User: A methionine on one of the target's strands, close to an isoleucine and a leucine, gives this site an oily edge. The target is the pyrrolo-quinoline quinone repeat domain-containing protein of Sandaracinus amylolyticus, and the binder is a 90-residue miniprotein.

Target: MHRENADERSILVVAGNAEICGYERATGRLLWKHELTTKILGMTAKLGGAVDLEIRAGRVYVTSRQAILCLDYRTGTKIGEVKLASSSLRPTLLVDGDHLYVASSTTIECFTMNGERVWGVQRDGMFGSDGFALGFPGNIRQGDERGDG

Starting binder: MKLKLKLSASIPLADGDDAMLWMFYDSEKKTVYVARPEDADEDGEEWDIDEDEAMLKLNLESPEDRNRAIMILQVAYGDDWEEALEELVS

Co-folded model of the target and the binder:
């Protein structure tokens, strides 16, 4: 394997079907895999469904139904996890500066890059249970434009 | 206590099998009870549910519990989870 620069673009990250995988871009060789699971009545269940993905500064941020996971880009090792205030099939994640913004089923939350919750708001009803959009001038994440997660 | 079975939820497991969970609702307590079929005792057209045994008990007035109930429905019903929740609490 060739690693002449630890360039942060040598790995293709694929998230879906209860898995997050890193593949070597040049060859398609699987480099690492992270399974999305939870415990239900002592059983280990798969957390399938759509995810939203953001890769930045050597970190992979992945939303799942109830959480944002942070993985190391090069190794796939979990660095951290934050629990969301509401569960959503398709949470939308916007990363800007040192903040993470996430829209879920009934909540909008802001976290620091280290997972500390800065603020949260509860909203009535759903914003459309799938395909949230978040933004401000110069930075917009749109669920439909970016697919379903 | 005796509750009607509201939903059957098929949960895909990490080992490749599926597990069946049964979901019940007590509207007075606003509480969802989740059990495996083998752990619920039939009594006529209802099922006898023991609150003190190893049954998942989710109070929908608790945000944490409500989130967990929704997550189970999302795992089992996917995009249909909202309709499933409406059926469960109807």
């Amino acid at each position: 394997m060739h690693r002449e620069n630890a360039d942060e673009r040598s790995i293709l990250v694929v998230a879906g079907n209860a898995e997050i995988c890193g593949y070597e871009r040049a060859t398609g060789r699987l480099l690492w895999k992270h399974e999305l699971t939870t415990k239900i009545l002592g059983m280990t269940a798969k957390l399938g469904g759509a995810v939203d993905l953001e890769i930045r500064a050597g970190r992979v941020y992945v939303t799942s139904r109830q959480a944002i996971l942070c993985l190391d880009y090069r190794t796939g090792t979990k660095i951290g996890e934050v629990k969301l205030a509401s569960s959503s099939l398709r949470p939308t994640l916007l990363v800007d500066g040192d903040h993470l913004y996430v829209a879920s089923s009934t909540t909008i939350e802001c976290f620091t890059m280290n997972g500390e919750r800065v603020w949260g708001v509860q909203r009535d009803g759903m914003f459309g249970s799938d395909g949230f959009a978040l933004g401000f001038p110069g930075n917009i994440r749109q669920g439909d434009e970016r697919g379903d997660g | 206590m005796k509750l009607k079975l509201k939903l059957s939820a098929s949960i895909p497991l990490a080992d490749g099998d599926d597990a069946m969970l049964w979901m019940f609702y007590d509207s007075e307590k606003k509480t969802v009870y989740v059990a495996r079929p083998e752990d619920a005792d039939e009594d006529g057209e209802e099922w006898d549910i023991d609150e003190d045994e190893a049954m998942l008990k989710l109070n929908l007035e608790s945000p944490e519990d409500r989130n967990r109930a929704i997550m189970i429905l999302q795992v089992a019903y996917g995009d249909d989870w909202e309709e499933a929740l409406e059926e469960l609490v109807s």

How do they meet?

Expert: All structures and binding effects here come from computation, not experiment. The binder's Pro12 and Ala14 form backbone hydrogen bonds with the target's Lys46 and Thr44, while its Leu13, Ala19 and Leu21 cover target Met43. Its first helix lies along the target's Ile40, Arg65, Gln66 and the loop around Ser87.

User: Each step makes substitutions in the running best binder. What does isoleucine 72 to valine do?

Expert: Predicted affinity is about the same, so the starting design stays. Valine still reaches target Ile40, suggesting that the extra carbon is dispensable.

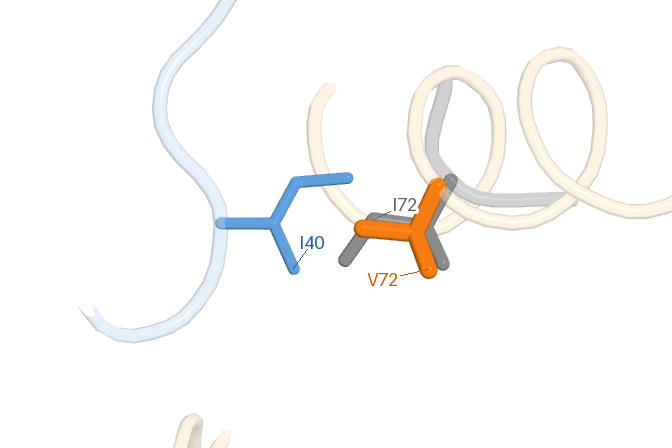
Isoleucine 72 to valine beside target Ile40, with old side chains gray, new ones orange and target residues blue. Only one of the repeated predictions is pictured each time, with dashes for its possible hydrogen bonds; the text goes by what most predictions agree on, which may be fewer bonds.

User: Glutamine 74 to tyrosine, with glutamate 82 to leucine?

Expert: This variant is predicted to bind more weakly and is dropped. Gln74, on the first helix, lies against the target's Arg65, Ser88 and Leu89 and hydrogen-bonds to its Ser87; Glu82 only grazes the target. The variant has no reliable placement, and neither substitution can be singled out.

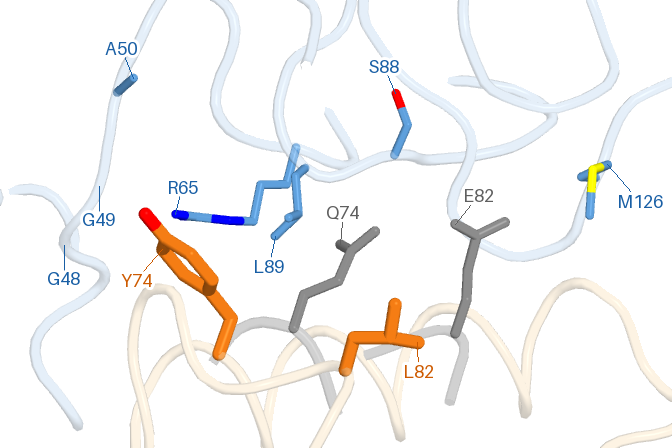
Glutamine 74 to tyrosine and glutamate 82 to leucine near target Arg65, Leu89 and Met126.

User: Glutamine 74 to aspartate?

Expert: Affinity is expected to hold steady, and glutamine stays. Aspartate gives up the hydrogen bond to target Ser87 but forms a salt bridge with target Arg65, plausibly an even trade.

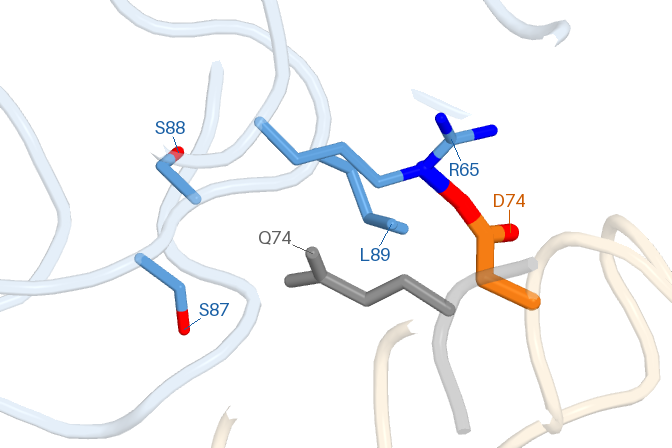
Glutamine 74 to aspartate beside target Arg65 and Ser87.

User: Alanine 54 to leucine, with leucine 56 to phenylalanine?

Expert: The complex is predicted to be about as stable, so neither is kept. Phenylalanine takes over leucine's hydrophobic contact with target Leu41, while the new Leu54, in a loop, finds no lasting partner.

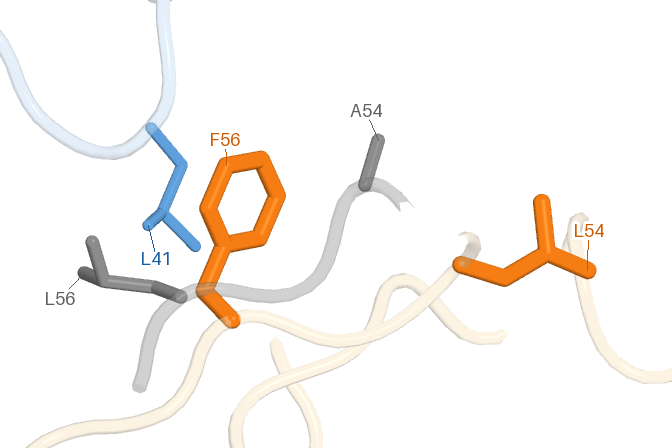
Alanine 54 to leucine and leucine 56 to phenylalanine near target Leu41.

User: Leucine 13 to threonine?

Expert: Predicted binding hardly changes, and leucine remains. Threonine loses target Met43 and only brushes the neighboring strand residues, so that contact appears expendable.

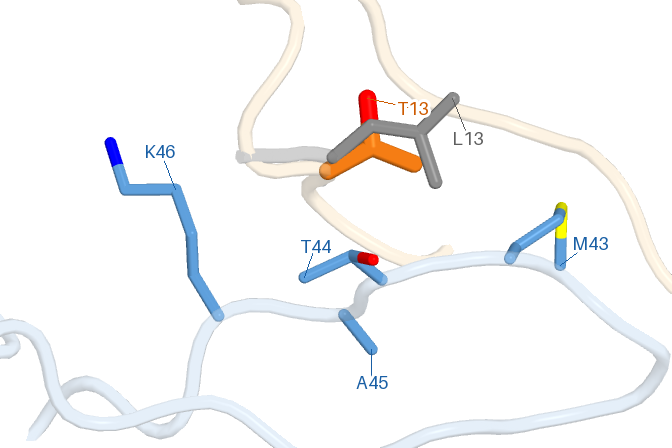
Leucine 13 to threonine along target Met43 to Lys46.

User: Leucine 13 to glutamine, with alanine 19 to leucine?

Expert: The pair is predicted to destabilize the complex severely and is discarded. Both original strand residues touch target Met43, and the variant cannot be placed with confidence. A long polar group at 13 or crowding at 19 could be responsible.

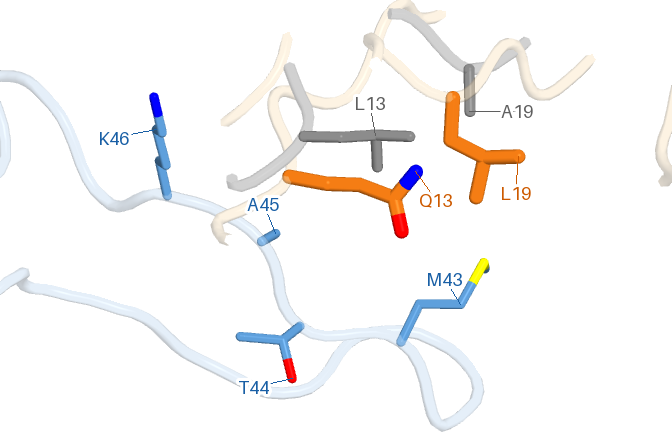
Leucine 13 to glutamine and alanine 19 to leucine around target Met43.

User: Glutamate 64 to tryptophan?

Expert: This is expected to reduce affinity, so glutamate stays. Its salt bridge from the first helix to target Lys83 disappears, and the uncharged ring scarcely reaches that lysine. Losing the charge pair is the likely cost.

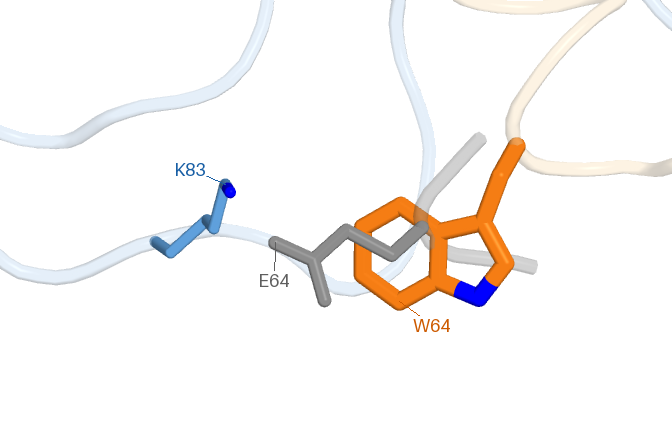
Glutamate 64 to tryptophan beside target Lys83.

User: Asparagine 67 to phenylalanine, with glutamate 82 to glutamine?

Expert: Predicted affinity is level, and neither carries forward. Phenylalanine exchanges a hydrogen bond to the backbone of target Ser87 for broader contact, including the target's Arg65, Leu89 and Phe127, which may compensate. Gln82 has no consistent partner.

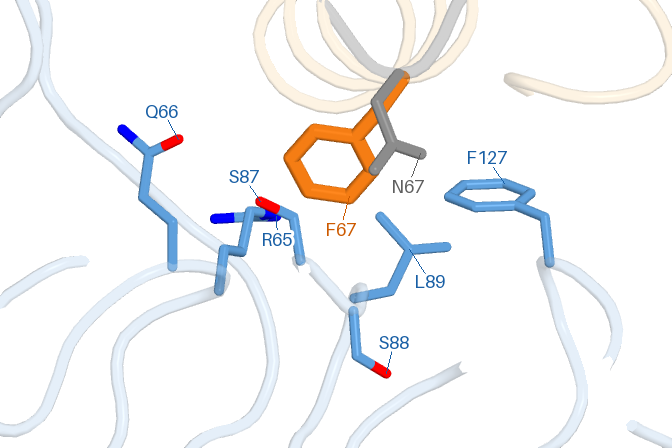
Asparagine 67 to phenylalanine near target Ser87, Leu89 and Phe127, with the old binder overlaid on the new pose.

User: Methionine 55 to proline?

Expert: The design is predicted to bind more tightly and becomes the running best. Methionine only skims target Leu41, whereas proline rests against it, and the binder's Ile11 and Leu21 gain contact with target Ile40. The ring may also stiffen this loop in a useful shape.

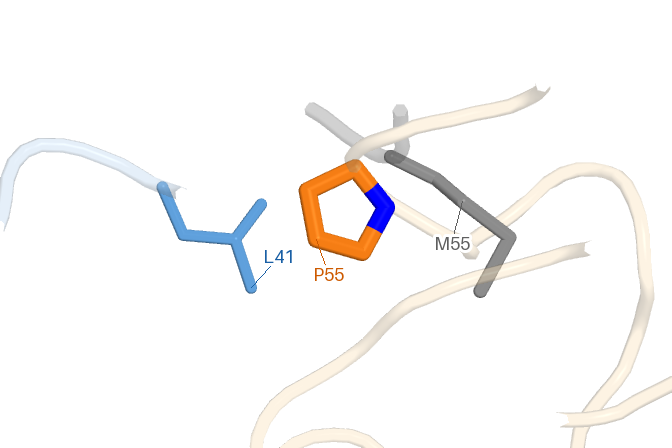
Methionine 55 to proline beside target Leu41.

User: Proline 12 to leucine, with isoleucine 70 to arginine?

Expert: A steep fall in affinity is expected, so both are dropped. Pro12 pairs backbones with target Lys46, Ile70 is just within reach of target Ser87, and the variant has no dependable pose. Disturbed strand pairing or the added charge might explain it.

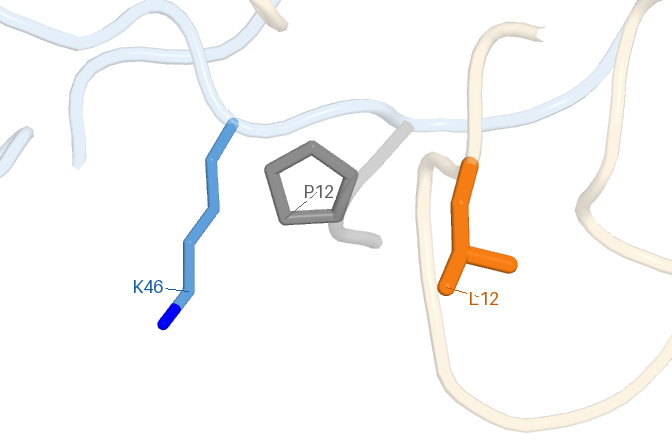
Proline 12 to leucine near target Lys46, with the variant overlaid on the earlier pose.

User: Arginine 68 to asparagine, with methionine 71 to alanine?

Expert: Together they are predicted to stabilize the complex, and both join Pro55 in the running best. Arginine makes only glancing contact, while asparagine hydrogen-bonds to the target's Gln66 and Lys83. Alanine gives up the target's Thr38 and Leu47 but keeps Gln66. The helix may seat better with shorter side chains, though the credit cannot be divided.

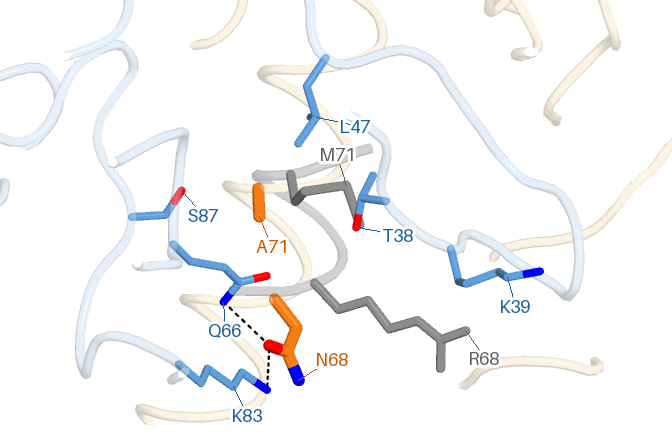
Arginine 68 to asparagine and methionine 71 to alanine near target Gln66 and Lys83.

User: Methionine 20 to leucine?

Expert: No real change in affinity is predicted, and methionine stays. Neither side chain engages the target consistently from this strand position.

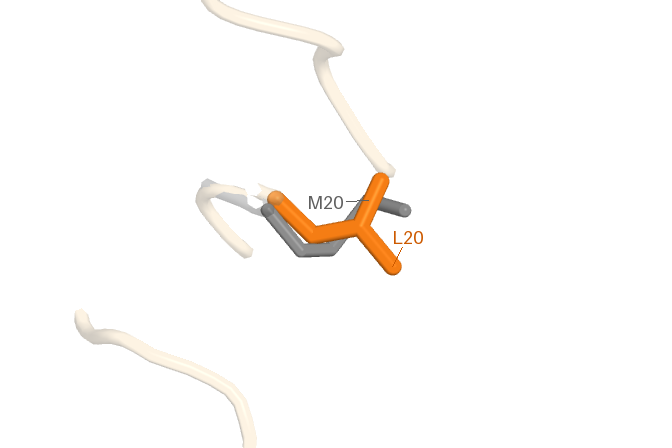
Methionine 20 to leucine, with no target residue close enough to draw.

User: Valine 34 to leucine, with aspartate 80 to lysine?

Expert: This variant is predicted to bind much more weakly and is set aside. Val34 sits against target Leu41, which the longer leucine only grazes, and the binder's hydrogen bonds from Asn68 to target Lys83 and from Gln74 to target Ser87 vanish. Position 80 has no steady contact, but its charge reversal near a lysine- and arginine-bearing site could also matter.

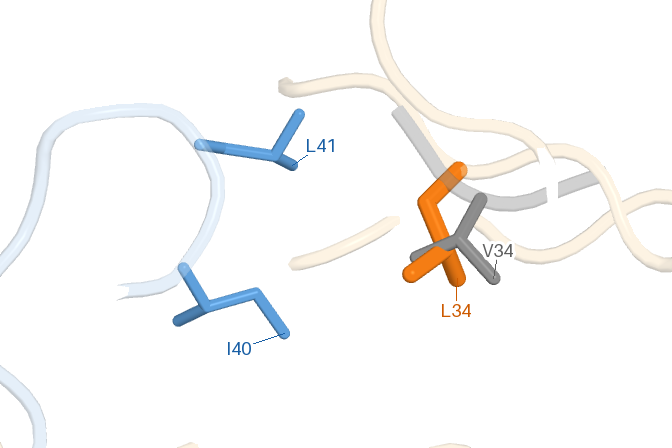
Valine 34 to leucine near target Ile40 and Leu41.

User: Methionine 23 to phenylalanine?

Expert: It is expected to enhance affinity and enters the running best. Neither residue makes lasting contact with the target, so the interface offers no explanation. Better packing within the binder is one possibility.

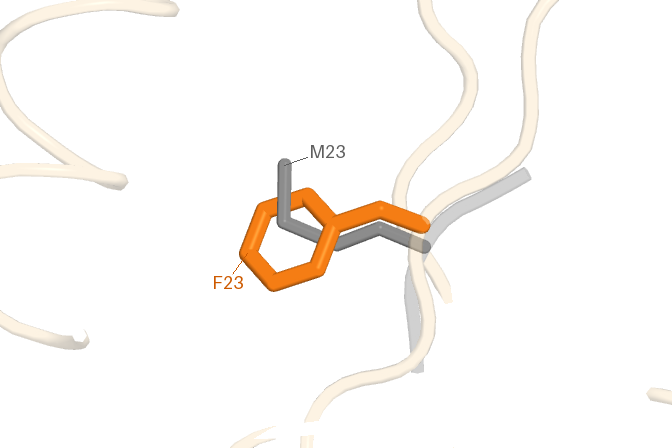
Methionine 23 to phenylalanine, with no target residue close enough to draw.

User: Glutamine 74 to tryptophan?

Expert: The substitution is predicted to destabilize the complex greatly, so glutamine remains. The hydrogen bonds to target Ser87 go, and the ring lies against the target's Gly48, Gly49 and Leu89. The binder shifts, losing its Glu64 salt bridge. Since aspartate is tolerated and the tyrosine variant also suffers, bulk is the probable problem.

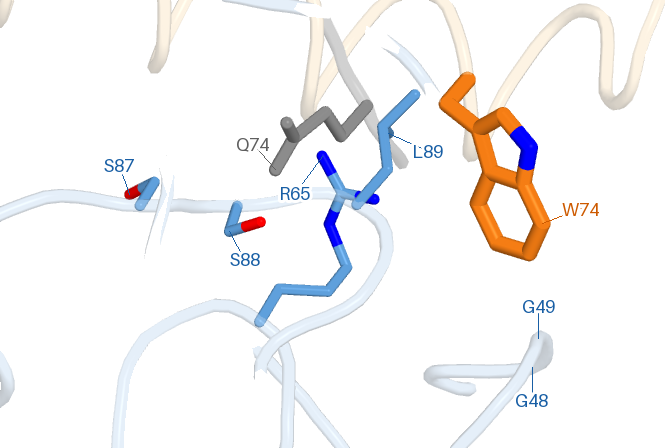
Glutamine 74 to tryptophan among target Gly48, Gly49, Ser87 and Leu89.

User: Alanine 19 to glycine?

Expert: Far weaker binding is predicted, with no trustworthy pose, and alanine stays. Glycine removes the methyl that touches target Met43 and may also loosen the binder's strand.

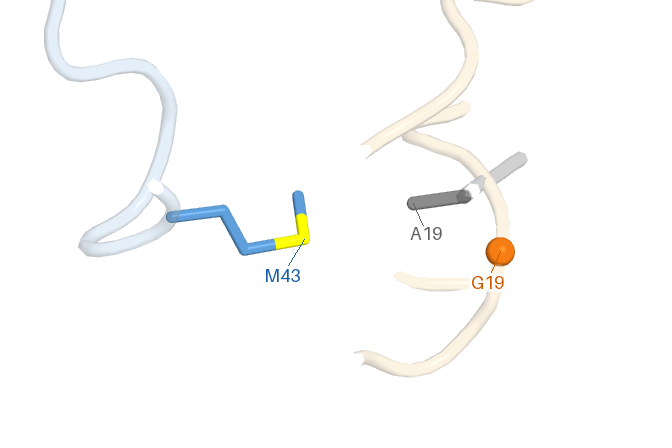
Alanine 19 to glycine near target Met43, with the variant overlaid on the earlier pose.

User: Leucine 13 to phenylalanine?

Expert: This is expected to reduce affinity sharply and is not kept. The ring retains target Met43 and adds Thr44, yet the binder's Leu21 loses target Ile40, and its Asn67 and Gln74 lose hydrogen bonds to the target's backbone. With the smaller threonine tolerated, the ring's size may be unsettling the wider fit.

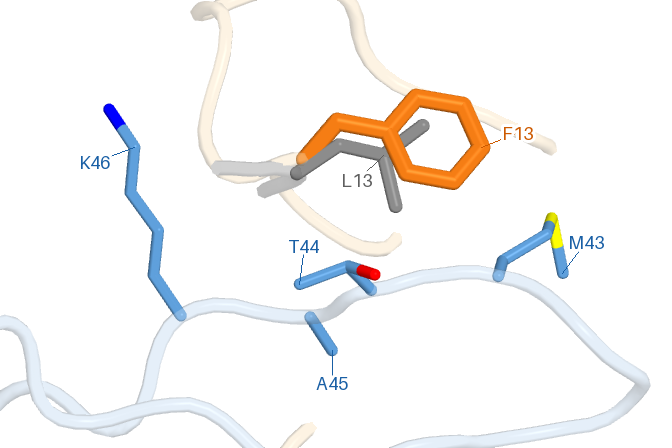
Leucine 13 to phenylalanine along target Met43 to Lys46.

User: Alanine 71 to leucine?

Expert: The design is predicted to bind more weakly, so alanine remains. Leucine adds target Arg65 to the Gln66 contact, but the binder's Glu64 salt bridge and Asn67 hydrogen bonds are lost. The larger side chain may wedge the helix out of position.

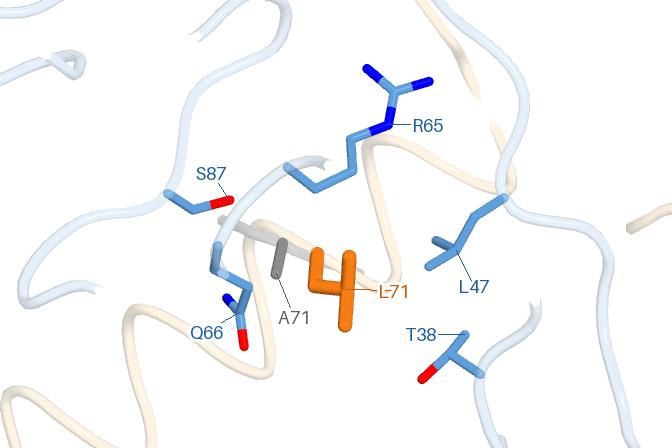
Alanine 71 to leucine near target Arg65 and Gln66.

User: Which design is best overall?

Expert: The one carrying Phe23, Pro55, Asn68 and Ala71. It is predicted to bind far more tightly than the starting design, with a confidently modelled interface.

Final binder: MKLKLKLSASIPLADGDDAMLWFFYDSEKKTVYVARPEDADEDGEEWDIDEDEAPLKLNLESPEDRNNAIAILQVAYGDDWEEALEELVS

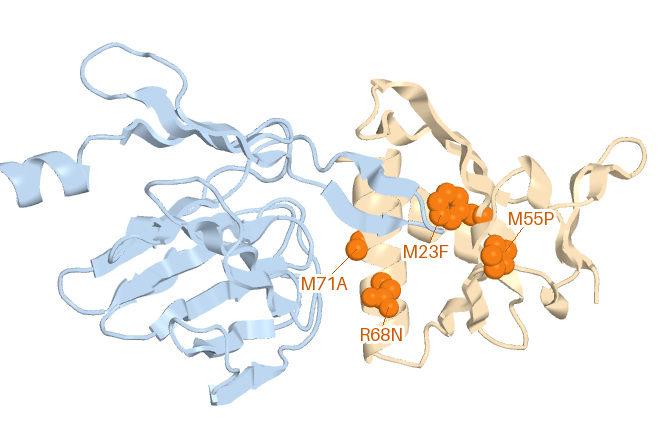
The final complex, with the target pale blue, the binder pale orange and side chains that differ from the start as orange spheres.

User: What does this target want from a binder?

Expert: The predictions favor backbone pairing from the binder's Pro12 and Ala14 to the target's Lys46 and Thr44, with modest side chains around target Met43: alanine at 19 and leucine or threonine at 13. The target's Ile40 and Leu41 suit hydrophobic partners, including the binder's Leu21, Pro55, Leu56 and Ile72. Phenylalanine is favored at 23, away from the interface.

Along the helix, they favor Glu64 and Asn68 facing target Lys83, a small Ala71 against target Gln66, and glutamine or aspartate at 74 by target Arg65. Asn67 hydrogen-bonds to the target's Ser87 loop, though phenylalanine also appears to fit there. They disfavor large rings at 13, 64 and 74, glycine at 19 and leucine at 71, where added contacts come at the expense of existing polar ones.